# Reading a nanobody interface on an archaeal RelE/ParE toxin

A site that mixes a strand, hydrophobic helix side chains and charges of both signs poses a chemical problem: a binder has to cover the greasy surface without leaving buried polar groups unpaired. The target here is an archaeal toxin of the RelE/ParE family, from a type II toxin-antitoxin system, and the binder is a 122-residue nanobody. All structures and binding effects described here are computed, and none has been measured.

Target sequence: MTKYEIYLEHRAAKQLRRLRGEIQSRIVESLRILGEHGFTARLNIKKLRGYRNHYRLRIGEYRILFEFVRPRRIIVYAILHRRRAYSTDVDKAT

Starting nanobody: EVQLVESGGGLVQAGGSLRLFCAASGFTFSSYTMAWLRQAPGKRREWVAMISSNGDTSYADSVKDRFTISRDNAKNTVSLQMNSLKPEDTAIYFCAASEIFGEYIEKVADHWGQGTQVTVSS

Folding the sequences together gives this model.
């Protein structure tokens, strides 16, 4: 019903490219689910402290950091291992 | 059945122009990112231009200011205007459709055309 457009910023695209094998495929598939179904309970999404409309999607040991821009745009700006997913990495592309 | 059919390729002198077209069918064209990618001999396929469902565009640095992507949702077509062509632009050019907009599109694109050859001679 509601379709969200998923944008990968340069940083996130580079981070995804460096991942290999099954984790890369799982992240891509989860982004497709996010685009098709939005903030569905099938996805482990939490709102982040800091900038408004910033979220993280958890896939295994990785965090996909994204901004929601109304009405239906999702901007993925980082894909980080959980040990590197600090609040300082929510500093955004604007 | 999803189809992407490229046309407009050919042989052109350096400094010349070509316009590529891609006709799409079998999916909801207006909701997809459309892209042009190219593959030169001995190189991996690389994206050159993409246009989101909202009309946002992005270009590879190597083609910026020379190439222009546009889309026509009424006709289900995407085009690539290529100006100031150089021999290094010689490649097979592919039309692609993706639910995800971004620089990793060569790996996340959902549908691909067969490609059209562009050859730029000195």
């Amino acid at each position: 019903m509601t379709k969200y457009e998923i944008y990968l910023e340069h940083r996130a695209a580079k981070q995804l490219r460096r991942l290999r094998g099954e984790i890369q495929s799982r992240i891509v598939e989860s982004l497709r689910i996010l685009g098709e179904h939005g903030f569905t309970a099938r996805l482990n999404i939490k709102k982040l402290r800091g900038y408004r409309n910033h979220y993280r999607l958890r896939i295994g040991e990785y965090r996909i950091l994204f901004e929601f821009v109304r009405p239906r745009r999702i901007i993925v700006y980082a894909i980080l291992h959980r040990r590197r997913a600090y609040s300082t990495d929510v500093d955004k592309a604007t | 059945e999803v189809q992407l059919v490229e046309s407009g390729g050919g042989l052109v002198q350096a400094g010349g122009s070509l316009r590529l077209f891609c006709a799409a069918s079998g999916f909801t064209f207006s909701s997809y990112t459309m892209a042009w990618l190219r593959q030169a001999p001995g190189k991996r396929r690389e994206w050159v231009a993409m246009i989101s469902s909202n009309g946002d565009t992005s270009y590879a640095d190597s083609v910026k200011d020379r190439f222009t992507i546009s889309r026509d949702n009424a006709k289900n077509t995407v085009s690539l205007q290529m100006n100031s062509l150089k021999p290094e632009d010689t490649a097979i050019y592919f039309c692609a459709a993706s639910e995800i907009f971004g620089e990793y599109i060569e790996k996340v694109a959902d549908h691909w055309g067969q490609g059209t050859q562009v050859t730029v001679s000195s």

Residues are numbered sequentially along each chain, without an antibody numbering scheme. Each design is made from and compared with the current lead, the best design up to that point.

## CDR2 and the start of CDR3

Is N54S an improvement or a regression over the starting nanobody? It is a large improvement in predicted binding, and it becomes the current lead. In CDR2, N54 hydrogen-bonds to E5 on a target strand. Serine keeps that bond, adds one to E5 through its own backbone and also bonds to target Y7, suggesting that a shorter polar side chain fits better here. Elsewhere, binder I100 gains contact with target L31.

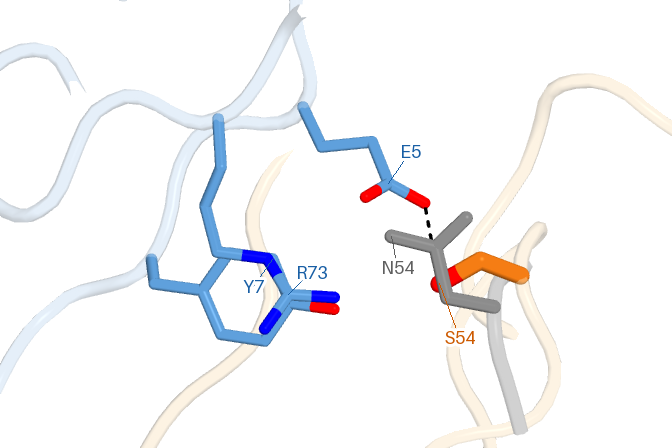
N54S beside target E5, Y7 and R73, with the old side chain in gray, the new one in orange and target residues in blue. Dashes in these pictures mark polar contacts in a single prediction; the text follows the consensus of the predictions, so the two can differ.

What impact does I100F have on binding? Predicted binding strength decreases, so the current lead stays. I100 in CDR3 nestles against target I6, L8 and L31. Phenylalanine keeps I6 and L31 but trades L8 for V28 and R32 on a target helix. The flat ring may suit this space less well than a compact, branched side chain.

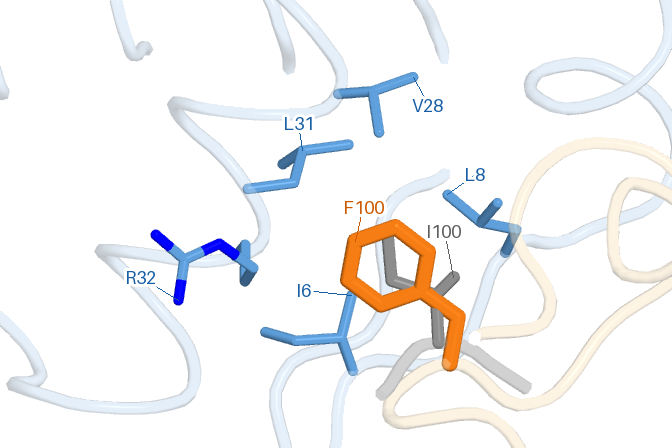
I100F among target I6, L8, V28, L31 and R32.

Is D56K worth making? Probably not: binding is predicted to fall, and the edit is dropped. D56 in CDR2 hydrogen-bonds to target Y7 and forms a salt bridge with target R73. Lysine still rests against Y7 but makes neither polar interaction, and its positive charge is a poor partner for an arginine.

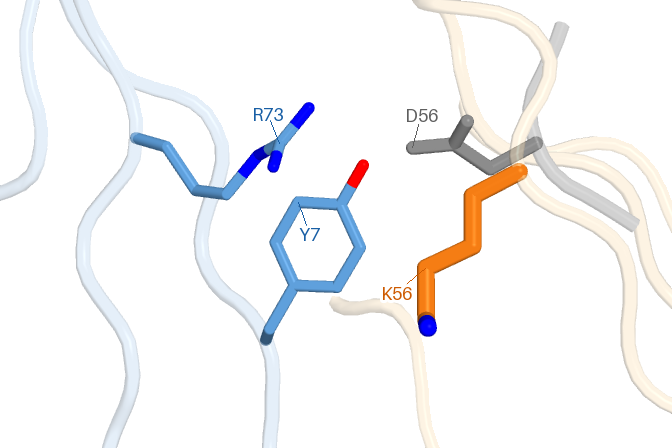
D56K next to target Y7 and R73.

Does S31N/E99R make the association less stable? No, the modelled association becomes more stable, and both edits join the current lead. In CDR1, S31 only grazes target K3, whereas N31 lies against target M1 and T2. In CDR3, E99 sits near the like-charged target E36, while R99 forms a salt bridge with it and still touches target R32. Binder S52 also gains packing against target Y7. Turning repulsion into attraction plausibly helps, but the credit cannot be divided between the edits.

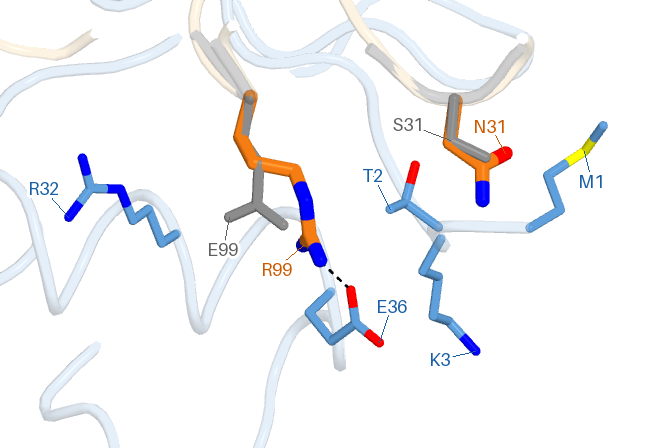
E99R and S31N with target M1, T2, K3, R32 and E36.

Should S54R be avoided? Yes, predicted binding drops sharply, and serine stays. Arginine gives up the hydrogen bonds to target E5 and Y7 and lies against target R73, another positive charge. Binder D56 loses its salt bridge to R73 as well. New bonds from binder T33 and R99 to the target strand apparently cannot compensate.

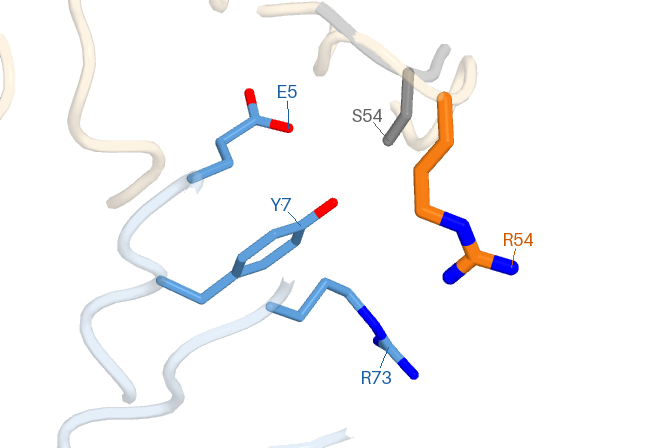
S54R near target E5, Y7 and R73.

## CDR3 along the target helices

Is V108N an improvement or a regression over the current lead? It is a predicted improvement and is carried forward. At this CDR3 position, both residues touch target V28 and bond to target R32 through their backbone, so the direct contacts do not explain the gain. Binder Y104 newly packs against target L8 and V28, which may reflect a better-seated loop, although binder R99 also comes close to the positive charge of R32.

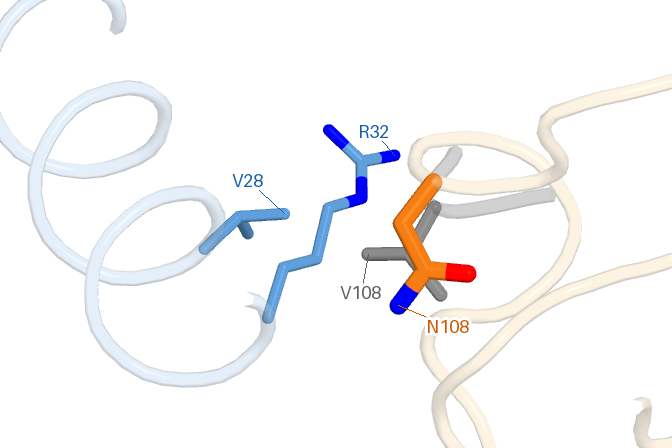
V108N beside target V28 and R32.

How does R99Y/E103K affect binding? Predicted binding strength decreases greatly, and neither edit is kept. In the current lead, R99 pairs with target E36, while E103, also in CDR3, hydrogen-bonds to target H10 and, through its backbone, to target R17. The variant cannot be placed reliably on the target, so its contacts are unknown and neither edit can be singled out.

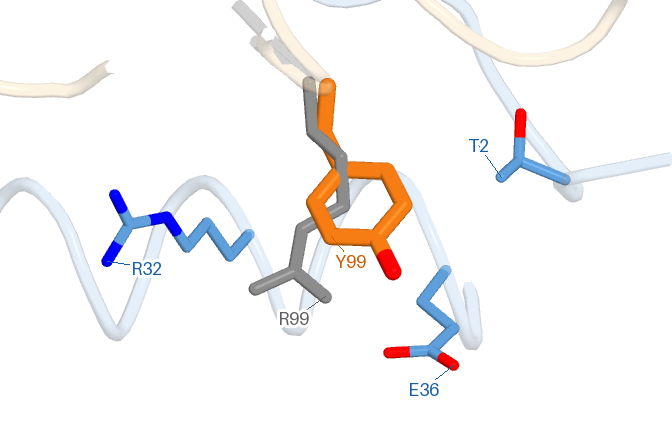
R99Y near target T2, R32 and E36, with the variant laid onto the earlier design's pose.

Would E103G be worthwhile? Probably not; binding is expected to fall, so glutamate remains. Glycine preserves the backbone bond to target R17 but loses the hydrogen bond and packing with target H10. The side chain therefore seems to contribute, though glycine may also loosen the loop.

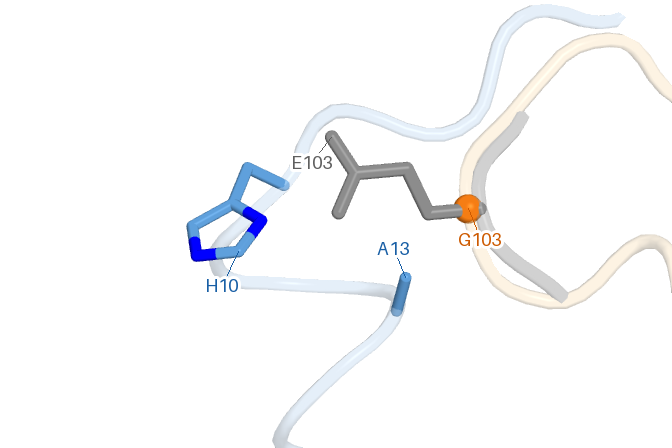
E103G next to target H10 and A13.

Does R99F destabilize the association? No, predicted stability is about the same, and the current lead keeps R99. Phenylalanine exchanges the salt bridge to target E36 for packing against target I6, V28 and L31, while still touching R32. Meanwhile, binder I100 loses contact with I6, and binder N108 loses its backbone bond to R32. Gains and losses appear to cancel, which implies that this salt bridge is replaceable.

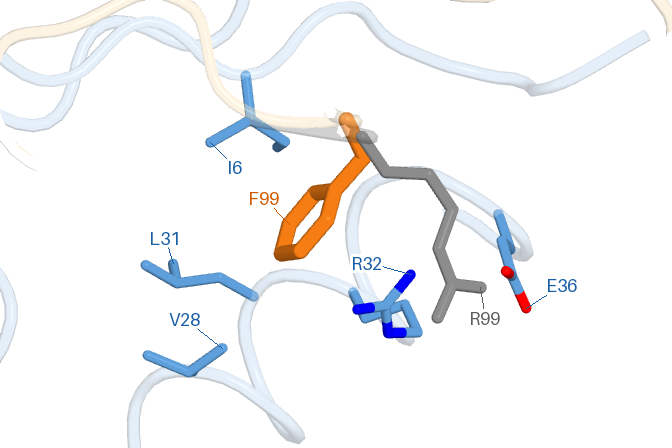
R99F among target I6, V28, L31, R32 and E36.

Is S54G/Y104G a pair to avoid? Yes, predicted binding drops steeply, and the pair is discarded. G54 retains only the backbone bond to target E5. Y104 in CDR3 spans target L8, L16, R17, Q24 and V28 and hydrogen-bonds to Q24, whereas G104 makes no lasting contact. Binder E103 and E106 also lose their links to R17. Removing the ring is probably costly, but this design does not separate the two edits.

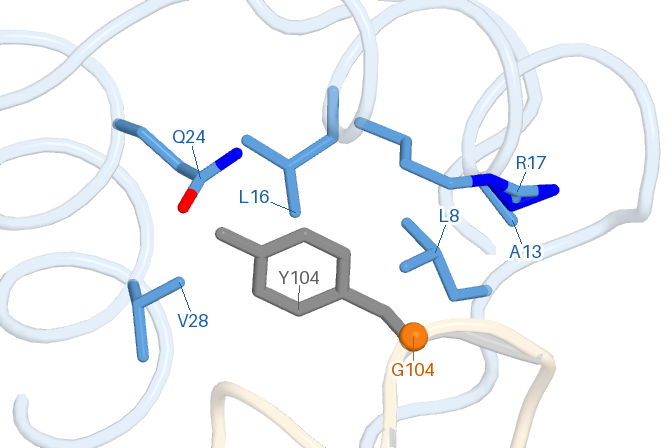
Y104G with target L8, A13, L16, R17, Q24 and V28.

## Around the target strand

Is S54N an improvement or a regression in this setting? It is a predicted regression, so S54 is retained. Asparagine here bonds to both target E5 and Y7, but its backbone bond to E5 is missing. Binder S53 gains such a bond, while binder R99 loses its packing against target R32. The result agrees with the first design and suggests that reaching Y7 is only part of serine's advantage.

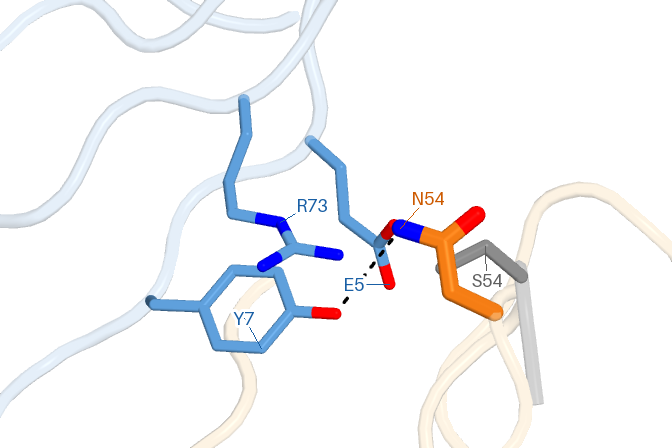
S54N beside target E5, Y7 and R73.

What does F101I do to binding? Computed binding strength decreases greatly, and the current lead stands. F101 in CDR3 pairs its backbone with that of target I6 and L8, as neighboring strands do in a sheet, and rests against target Y7. The isoleucine variant has no dependable modelled position. The ring may be needed to hold that backbone pairing in place.

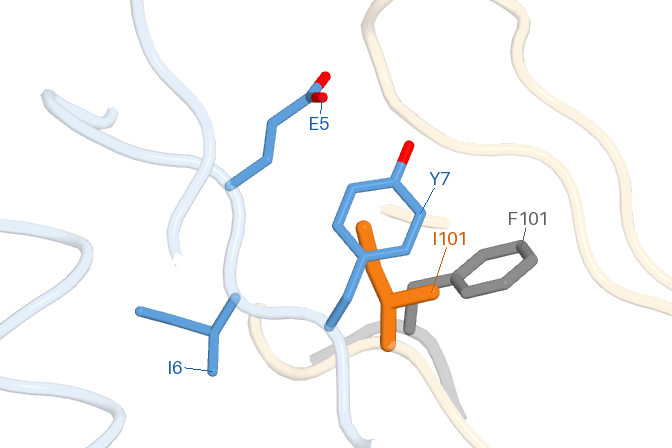
F101I along target E5, I6 and Y7.

Is there a case for S52I? Probably not, since binding is predicted to fall a long way, and the edit is left out. S52 in CDR2 sits against target Y7 and hydrogen-bonds to it. Isoleucine removes the hydroxyl and adds bulk. Either change could matter, but the modelled complex is too uncertain to show which.

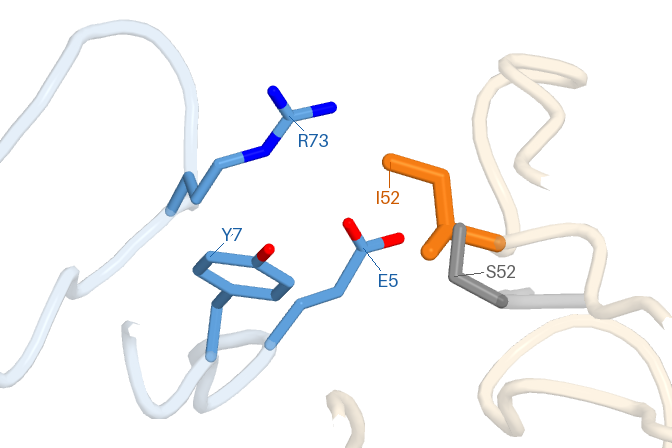
S52I near target E5, Y7 and R73.

Does S53K/R99E make the complex less stable? Yes, it is predicted to be less stable, and neither edit is adopted. In CDR2, S53 hydrogen-bonds to target E5. Lysine instead bonds to target T2 and holds E5 through packing and its backbone, while binder S52 gains a bond to E5. E99 forms a salt bridge with target R32 but again puts negative charge beside target E36. That repulsion may contribute, although the two edits are not tested apart.

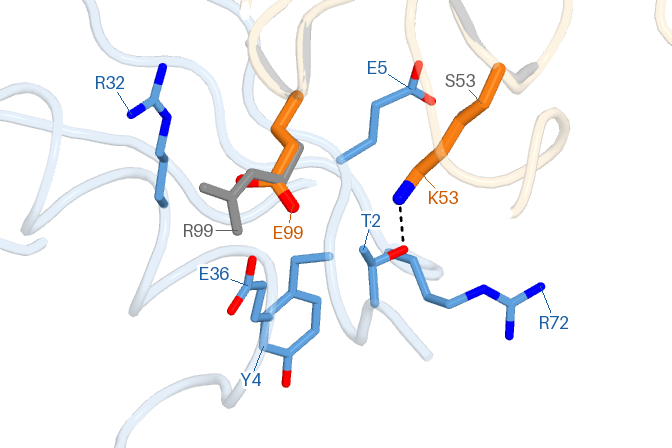
R99E and S53K with target T2, Y4, E5, R32, E36 and R72.

Should F101L be avoided? Yes, predicted binding drops heavily, so F101 stays. No trustworthy arrangement emerges to show whether the pairing with target I6 and L8 or the packing against Y7 survives. Leucine lacks isoleucine's branch next to the backbone yet also fares badly, which points to the missing aromatic ring as the shared problem.

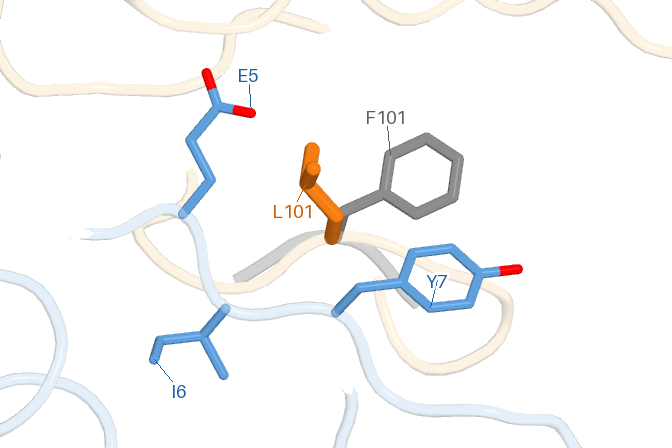
F101L along target E5, I6 and Y7.

## The patch between the helices and the neighboring strands

Does Y104K count as an improvement or a regression? It is a large predicted regression and is not kept. Tyrosine covers target L8, L16 and V28, lies against R17 and bonds to Q24. The lysine variant cannot be positioned with confidence. A flexible, positive side chain is presumably ill suited to a hydrophobic patch bordered by an arginine.

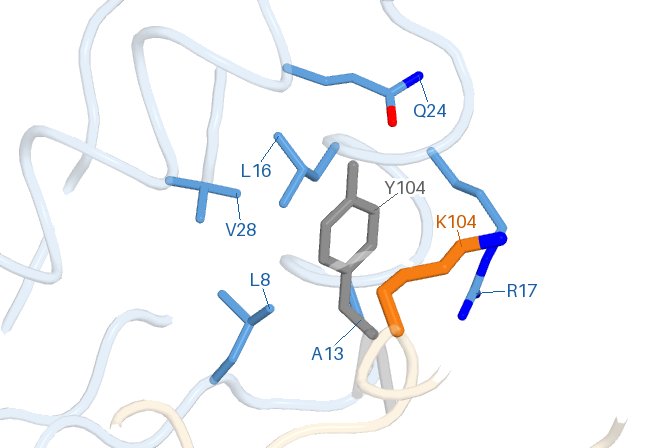
Y104K among target L8, A13, L16, R17, Q24 and V28, with the variant laid onto the earlier design's pose.

What is the impact of R99F/Y104Q? Predicted binding strength decreases sharply, leaving the current lead unchanged. The nanobody sits differently on the target. F99 leaves target R32 and E36 for the patch that Y104 occupied, while Q104 moves to target E5 and Y7 and bonds to the backbone of I6. Because R99F alone is roughly neutral, the loss probably comes from Y104Q, by itself or in combination.

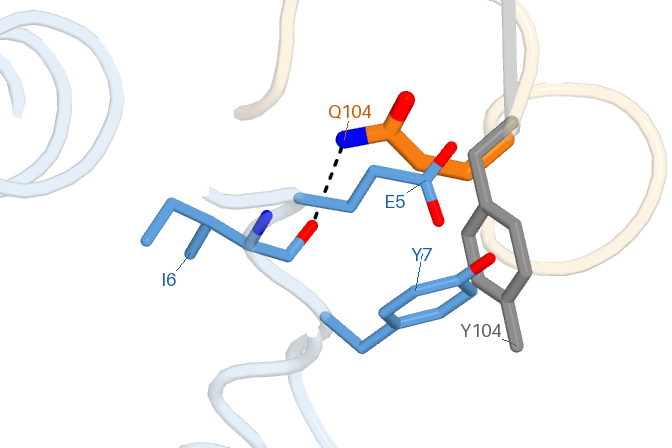
Y104Q near target E5, I6 and Y7, with the old binder laid onto the new pose.

Is S54Y worth adopting? Probably not; a large fall in binding is predicted, and serine is kept. Tyrosine leans on target R73 and forfeits serine's bonds to target E5 and Y7. Binder T33 and S53 gain bonds to E5, while binder Y104 loses packing against target Q24. Like arginine, tyrosine seems too large to sit where serine does.

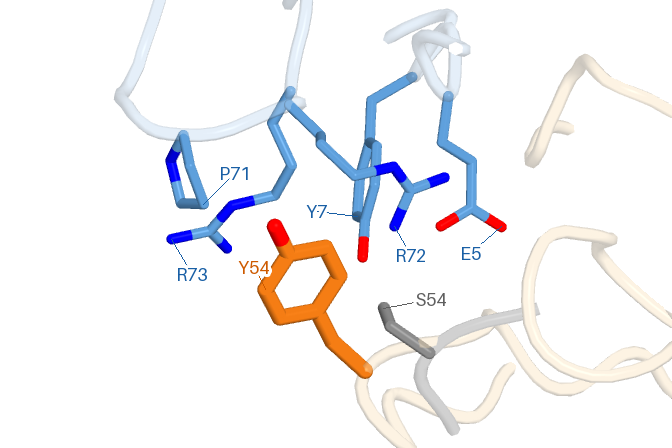
S54Y beside target E5, Y7, P71, R72 and R73.

## The whole interface

The best design overall is S31N/N54S/E99R/V108N. It is predicted to bind far better than the starting nanobody, and its interface is modelled with confidence.

Final sequence: EVQLVESGGGLVQAGGSLRLFCAASGFTFSNYTMAWLRQAPGKRREWVAMISSSGDTSYADSVKDRFTISRDNAKNTVSLQMNSLKPEDTAIYFCAASRIFGEYIEKNADHWGQGTQVTVSS

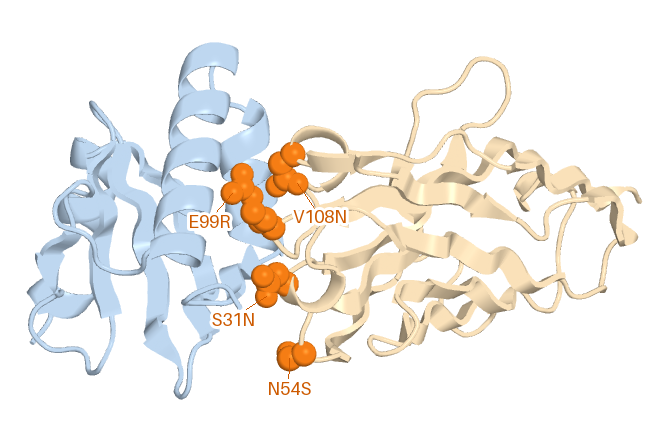
The final complex, with the target in pale blue, the binder in pale orange and side chains that differ from the start as orange spheres.

The predictions favor two aromatic anchors in CDR3: F101, which lies along the target strand, and Y104, which covers the patch around target L8, L16 and V28. Around them, they prefer isoleucine to phenylalanine at binder position 100, glutamate at 103 facing target H10, and asparagine to valine at 108. Position 99 accepts either arginine, paired with target E36, or phenylalanine, packed against nearby hydrophobic residues. N31 is supported only together with R99. Binder E106 and D110 form salt bridges with target R17 and R32, respectively, though neither is varied.

In CDR2, the predictions favor small polar side chains facing target E5 and Y7, especially serine at 52 and 54, with aspartate at 56 to meet target R73. They argue against bulk at binder positions 52 and 54, positive charge near target R73, and removal of the ring from either F101 or Y104.